# Case study: a nanobody against a Patescibacteria phosphoribosyltransferase

The target is a phosphoribosyltransferase from the Patescibacteria group; enzymes of this family move a phosphoribosyl group from one molecule to another. The binder is a nanobody, a single antibody domain that usually recognizes its target through three loops, CDR1, CDR2 and CDR3. Structures and binding outcomes alike are computed from modelled interfaces, not measured.

Target sequence: MQEAAQELVRKLRRYKSKKLQIVAIVPGGVPVAKEIADALGAQLDVVITKPLNISDDGGLGQIGAVAEGEVRVVDEFAMEIAQVPWELIEHAAFESEQEVKNEILKYREGRSLDVKDKNVVVVADGVSSEAVVLAAVEAVRRLGAKKVILASPVCALSIAEDIIGEVDEAVFLATPFDLGEARLWYKKYEDVADKKVQSILRGGKREPSKASKHQKTF

Starting design: QVQLVESGGGSVQAGGSLRLSCAASGYVPILGYMGWFRQAPGKEREGVAALNTRDGKTYYADSVKGRFTVSLDNAKNTVYLQMNSLKPEDTALYYCAARNPAAVIQSALPSEYYWGQGTQVTVSA

Predicted structure:
Amino acid sequence: MQEAAQELVRKLRRYKSKKLQIVAIVPGGVPVAKEIADALGAQLDVVITKPLNISDDGGLGQIGAVAEGEVRVVDEFAMEIAQVPWELIEHAAFESEQEVKNEILKYREGRSLDVKDKNVVVVADGVSSEAVVLAAVEAVRRLGAKKVILASPVCALSIAEDIIGEVDEAVFLATPFDLGEARLWYKKYEDVADKKVQSILRGGKREPSKASKHQKTF
Amino acid sequence: QVQLVESGGGSVQAGGSLRLSCAASGYVPILGYMGWFRQAPGKEREGVAALNTRDGKTYYADSVKGRFTVSLDNAKNTVYLQMNSLKPEDTALYYCAARNPAAVIQSALPSEYYWGQGTQVTVSA
């Protein structure tokens, strides 16, 4: 994780400025985003997104994503084919949007995300859901971001090609072609990030001990 | 530039089977979905079946569930629609379709599909 963040910093150094804002996609993007923000002397904040899921025995699973700012991203092709009732999609979106409101309180204590007229680096720990990333990017655009740069250690090649046209710039360290390899990368990053997110967002509560300081001298 | 070519249409008695094929040329890994629509005379085009080419997940209209199966042959860049237990109501012009990207910001942009020319399926009572 820390090596990935340092390589991303090298690729992002040209954006170092007073108008740079680092915004993590919660929860997984926060550890990587913290490293980037520290290295570039930029402020760190979060953008709240949730998968849009329809849970049934049919296994539709994730059909999109929602984000703060009333952003909804829907997999329209699949929903059109399966003839999913609009009311079901609307209900699922409403439920996910309630979770977004709860997480704004949890991670930002209700504060607004301030990105107006800034160059925004949106950070994921790995792009495994195109919909989640698109929702996050749209959310910061609706809040008035000047430029939106997407940064992630890993993004499957096919997803990367979709996303390049939706952001001002994309910075990835790896774009695996094989779906199996990409899934292993995504799972590795997601699992680690969950354990650390609360600690990093509440970083002022517990100062590093001597043991923690020795670990950081690596 | 994606090109889609359908084959396998024809006439069959009710209860019979047909297998449609859709060969894709171009850069297949960037296609998010491949699938099938159909249009009967005087009716709107409707979805039939689709496959997410990135994870293999399949989707079906309720009217064809259990009777139709969509599958992908990566080596041939070909999507198949196996149609069993055919009914006269399945009579339609069947179109192969593809889409990339897979997800769309709702109400942000019009959907853009790649379409084949269509292949006729006729099911006699």

Residues are numbered sequentially along each chain, not by an antibody scheme. The starting design does not settle into a trustworthy position on the target, so none of its side chains can be assigned a contact. It serves as the first current lead, and each variant below is compared with the lead of its moment.

**Variant 1.** With leucine in place of Tyr27 and arginine in place of Gly35, both in the binder's CDR1, binding to the target is presumably reduced relative to the current lead. Neither the lead nor the variant has a dependable modelled position, so no contact explains the result. The swaps remove an aromatic ring at 27 and add a long, charged side chain at 35, but their effects cannot be separated. The lead is unchanged.

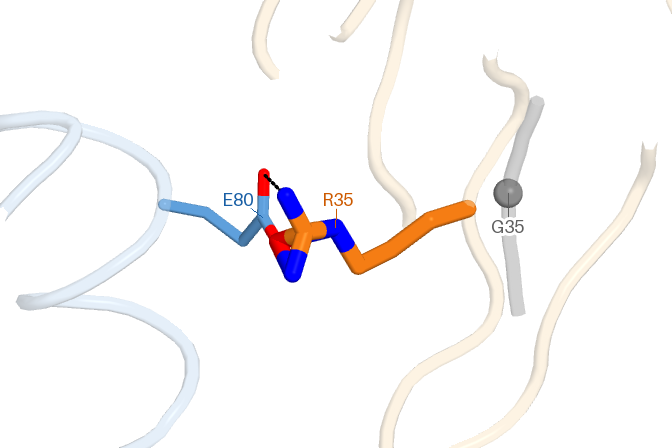
Arginine in place of the binder's Gly35, near target residue Glu80, with the old side chain in gray, the new one in orange and the target's residues in blue. Throughout, dashed lines are the polar contacts of just the one model drawn; some don't hold up in repeat predictions, and the text doesn't count them.

**Variant 2.** The substitution of isoleucine for Gly35 in CDR1 and tryptophan for Asp55 in CDR2 is predicted to reduce affinity for the target. Again there is no reliable pose before or after, and so no contact to reason from. Both swaps put bulky, nonpolar side chains where the lead has a tiny residue and a negatively charged one. Which of them matters is unknown, and the lead stays as it was.

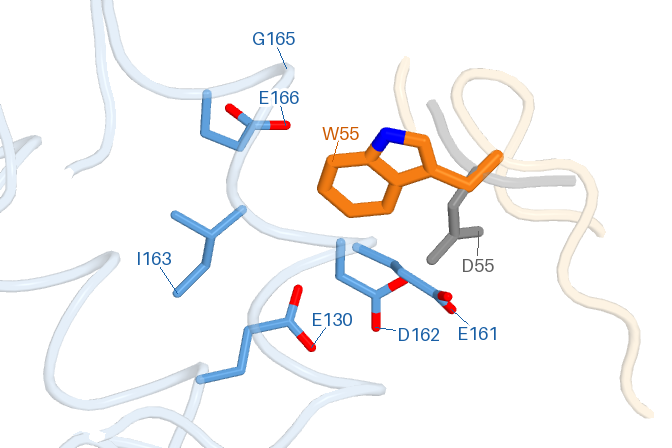
Tryptophan in place of the binder's Asp55, near target residues Glu130, Glu161, Asp162, Ile163, Gly165 and Glu166.

**Variant 3.** With glutamine in place of Arg99 and arginine in place of Ala108, both in CDR3, the variant's predicted grip on the target tightens greatly. A confident interface now appears, in which the binder's Gln99 lies against the target's Phe77. Arg108 makes no lasting contact. Glutamine's uncharged side chain may suit this neighbor, but the lead offered no pose for comparison, and the two swaps came together. This variant becomes the current lead.

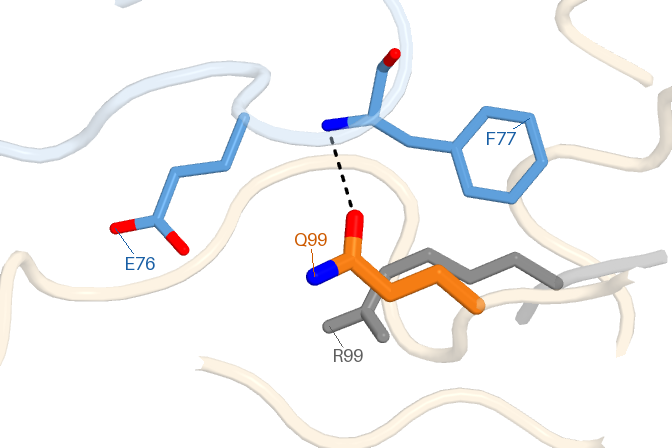
Glutamine in place of the binder's Arg99, beside target residues Glu76 and Phe77.

**Variant 4.** With leucine in place of Ala103 and arginine in place of Tyr113, both in CDR3, binding to the target is presumably enhanced. Ala103 touched only the target's Ala131; Leu103 reaches Val73, Asp75, Glu130, Ala131 and Leu134. Tyr113 had packed against Phe77 and Glu80 and hydrogen-bonded to Glu80, whereas Arg113 keeps Phe77 and forms a salt bridge with Glu80. The likely reason is a larger nonpolar surface at 103, opposite charges at 113, or both. The variant is the new lead.

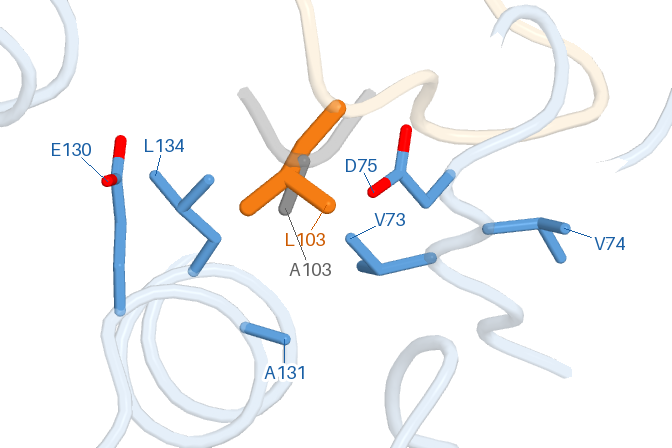
Leucine in place of the binder's Ala103, among target residues Val73, Val74, Asp75, Glu130, Ala131 and Leu134.

**Variant 5.** The substitution of arginine for Gly35 in CDR1 and aspartate for Tyr59 in CDR2 is predicted to reduce affinity for the target severely. In the lead, Tyr59 packs against the target's Ala78 and Ile81, while Gly35 only grazes Phe77. The variant loses its dependable pose altogether. A small, charged aspartate is probably a poor replacement for an aromatic ring beside nonpolar residues, though the arginine at 35 may share the blame. The lead stands.

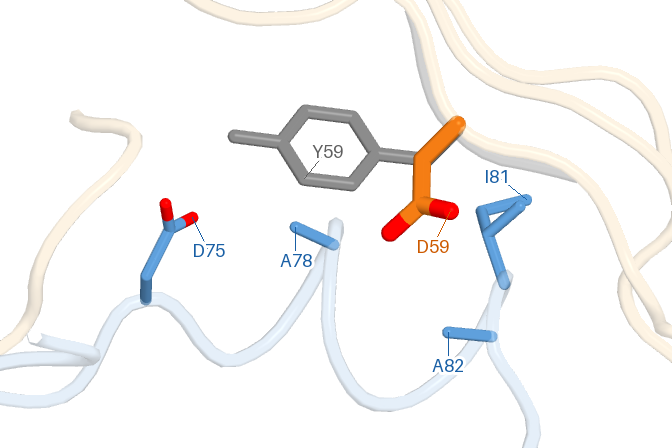
Aspartate in place of the binder's Tyr59, near target residues Asp75, Ala78, Ile81 and Ala82.

**Variant 6.** With aspartate in place of Asn100, arginine in place of Pro101 and asparagine in place of Val104, all in CDR3, the variant's predicted grip on the target tightens. Position 100 has no lasting contact before or after. Position 104 keeps the same ones, a backbone-to-backbone hydrogen bond with Val74 and packing against Glu76. The clearest gain is at 101, where proline touched nothing steadily and arginine forms a salt bridge with the target's Glu166. That opposite-charge pairing plausibly helps, but the three swaps are not tested apart. All three enter the lead.

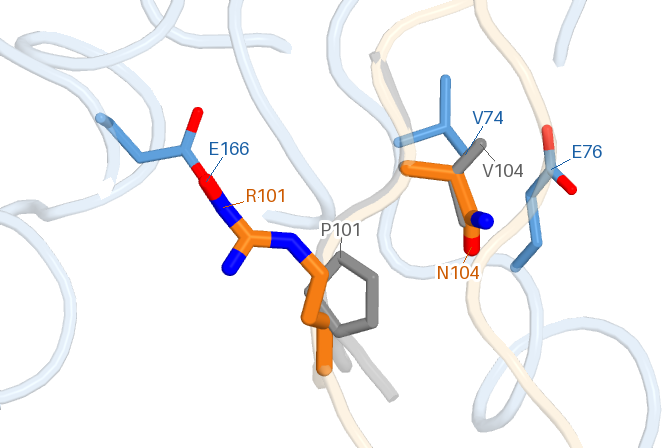
Arginine in place of the binder's Pro101 and asparagine in place of Val104, near target residues Val74, Glu76 and Glu166.

**Variant 7.** With serine in place of Asp55 in CDR2 and serine in place of Ala102 in CDR3, binding to the target is presumably maintained. Asp55 has no lasting contact in this lead, and neither does Ser55. Position 102 makes only fleeting contacts, with Val74, Asp75 and Glu76 before the swap and with Asp75 and Glu130 after it. Small polar changes at such lightly engaged positions would be expected to matter little. The lead is kept.

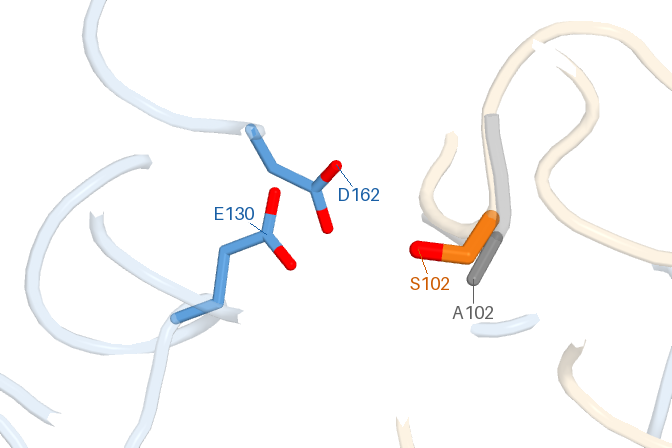
Serine in place of the binder's Ala102, near target residues Glu130 and Asp162.

**Variant 8.** The substitution of valine for Asn104 and tyrosine for Arg113, both in CDR3, is predicted to reduce affinity for the target. Each swap restores the starting residue. Val104 keeps asparagine's contacts with Val74 and Glu76. Tyr113 packs against Phe77 and Glu80 and hydrogen-bonds to Glu80, but the salt bridge with Glu80 is gone. Losing that charge pairing is a reasonable explanation, though not an isolated one, because Glu46 and Tyr59 of the binder also lose contacts, with Gln83 and Ile81. The lead remains.

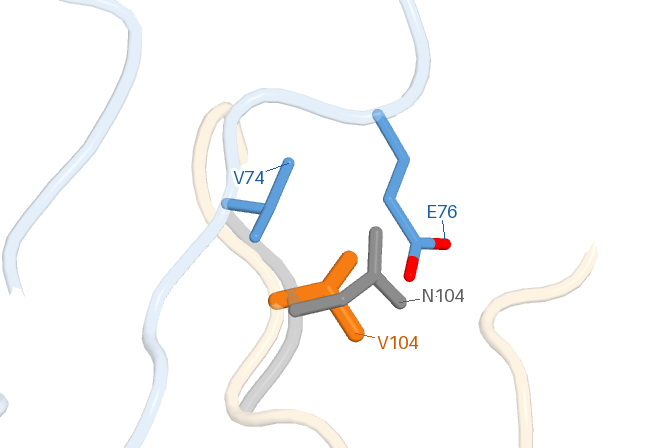
Valine in place of the binder's Asn104, near target residues Val74 and Glu76.

**Variant 9.** With tyrosine in place of Leu103 and glycine in place of Ser107, both in CDR3, the variant's predicted grip on the target tightens. Tyr103 keeps every contact that Leu103 had and adds Gly64 and Val74. Ser107 had merely brushed Arg142, and Gly107 has no lasting contact. Asn104 also gains a hydrogen bond to Glu76. The broader aromatic side chain at 103 is the likelier source of the gain, though glycine's part is untested. Both swaps are carried forward.

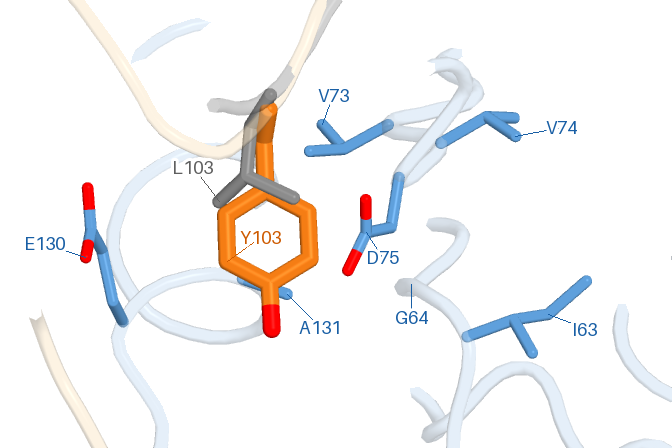
Tyrosine in place of the binder's Leu103, among target residues Ile63, Gly64, Val73, Val74, Asp75, Glu130 and Ala131.

**Variant 10.** With phenylalanine in place of Tyr103 and aspartate in place of Gln106, both in CDR3, binding to the target is presumably reduced by a large margin. Phe103 no longer packs against Gly64 and Val74 but keeps the other contacts. Gln106 had paired backbone to backbone with Arg72, packed against it, and hydrogen-bonded through its own backbone to Arg142. Asp106 has only a salt bridge with Arg142. That one charge pairing probably does not repay what is lost, but the two swaps cannot be weighed separately. The lead holds.

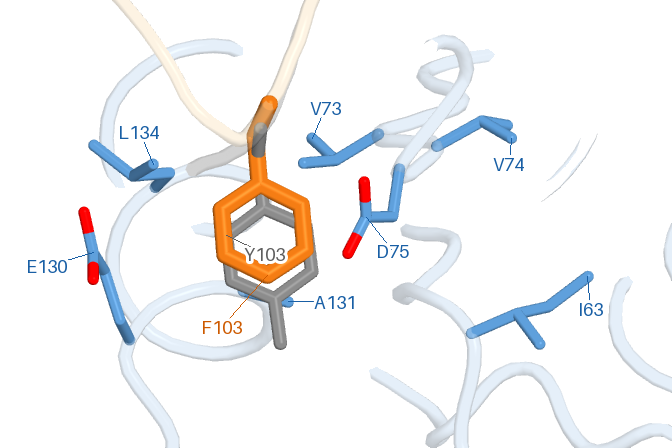
Phenylalanine in place of the binder's Tyr103, among target residues Ile63, Val73, Val74, Asp75, Glu130, Ala131 and Leu134.

**Variant 11.** The substitution of tyrosine for Asn104 and proline for Leu109, both in CDR3, is predicted to be neutral with respect to affinity for the target. Tyr104 retains the backbone pairing with Val74 and the packing against Glu76 but loses asparagine's hydrogen bond to Glu76. Position 109 has no lasting contact with either residue. New packing by Ile105 on Val73 and by Arg108 on Glu138 may offset the loss. Neither swap is carried forward.

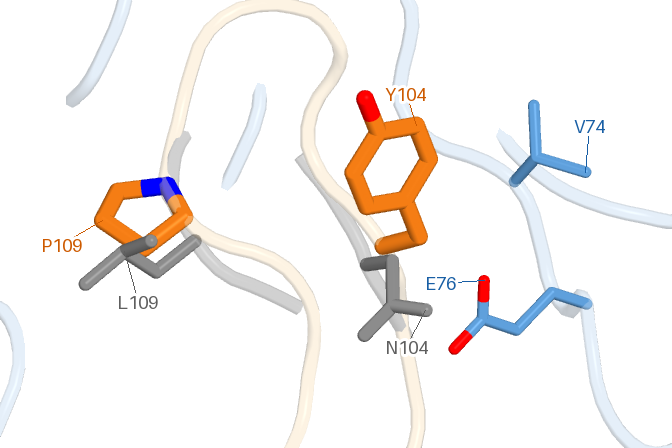
Tyrosine in place of the binder's Asn104 and proline in place of Leu109, near target residues Val74 and Glu76.

**Variant 12.** With isoleucine in place of Thr58 in CDR2 and proline in place of Leu109 in CDR3, the variant's predicted grip on the target tightens. Neither position has a lasting contact with the target before or after. The only recorded gain is elsewhere, where Arg101 now packs against Glu166. The contacts therefore do not explain the improvement, and the two swaps cannot be told apart. Both join the lead.

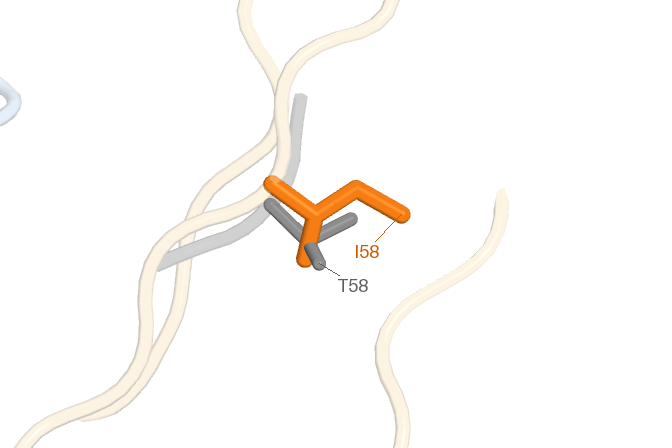
Isoleucine in place of the binder's Thr58, with no target residue close enough to be drawn.

**Variant 13.** With proline in place of Arg101 and threonine in place of Asn104, both in CDR3, binding to the target is presumably reduced. Arg101 had hydrogen-bonded to the backbone of Asp162, packed against Asp162 and Glu166, and formed a salt bridge with Glu166; Pro101 only grazes Glu166. Thr104 keeps the backbone pairing with Val74 but not the hydrogen bond to Glu76. Loss of the positive charge at 101 is a likely cause, with a possible contribution from 104. The lead is unchanged.

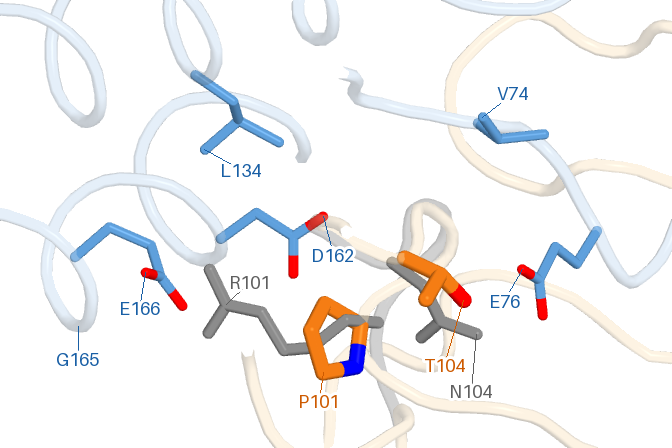
Proline in place of the binder's Arg101 and threonine in place of Asn104, near target residues Val74, Glu76, Leu134, Asp162, Gly165 and Glu166.

**Variant 14.** The substitution of asparagine for Asp55 in CDR2 and glycine for Ala102 in CDR3 is predicted to reduce affinity for the target. Position 55 loses a backbone hydrogen bond to Arg183, while Gly102 gains a backbone-to-backbone one with Glu76. Elsewhere, Lys57 gains hydrogen bonds to the backbones of Gly59 and Leu60, and Glu46 loses its bond to Gln83. With gains and losses this mixed, the contacts do not account for the decline. The lead stands.

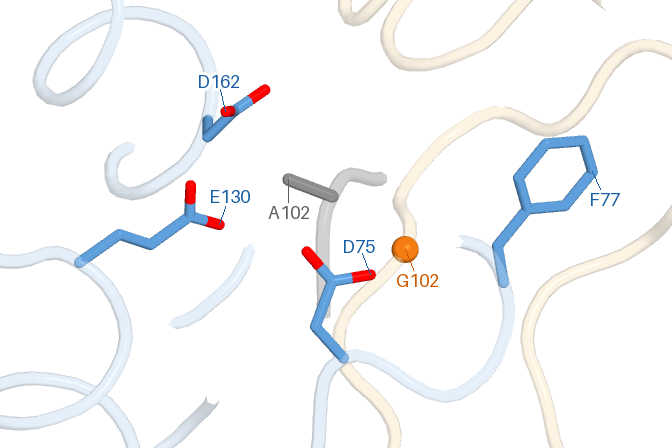
Glycine in place of the binder's Ala102, near target residues Asp75, Phe77, Glu130 and Asp162.

The overall best is therefore variant 12, predicted to bind far better than the starting design and now modelled with a confident interface.

Final design: QVQLVESGGGSVQAGGSLRLSCAASGYVPILGYMGWFRQAPGKEREGVAALNTRDGKIYYADSVKGRFTVSLDNAKNTVYLQMNSLKPEDTALYYCAAQDRAYNIQGRPPSERYWGQGTQVTVSA

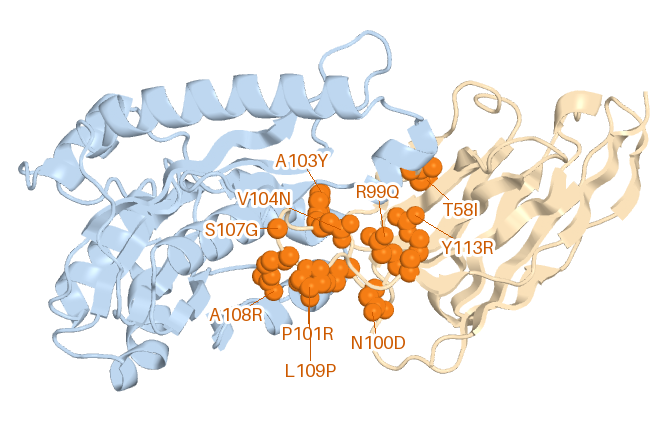
The whole final complex, with the target in pale blue, the binder in pale orange, and the side chains that differ from the starting design as orange spheres.

**What this target wants from a binder**

The predictions favor a CDR3-led interface. Position 103 calls for a broad side chain, and tyrosine serves best among those tried, reaching from Gly64 and Val73 to Leu134. Positions 101 and 113 favor arginine, which pairs with the target's acidic Glu166 and Glu80. In the final model Arg108 likewise pairs with Glu138 and Glu166, though its own contribution was never isolated. Gln99 rests on Phe77, and Gln106 is better left in place than exchanged for aspartate. Position 104 tolerates several side chains because its backbone holds Val74 throughout; asparagine adds a bond to Glu76, but its benefit is unproven.

In CDR2, Tyr59 supplies aromatic packing against Leu60, Ala78 and Ile81, where a negative charge looks unwise. Asp55 can apparently become serine, while the tryptophan and asparagine variants fared worse in company with other swaps. In CDR1, Gly35 is best kept, since every variant with a larger residue there was predicted to be weaker, though never in isolation. The gain that came with Ile58 and Pro109 remains unexplained, a reminder that contacts do not tell the whole story.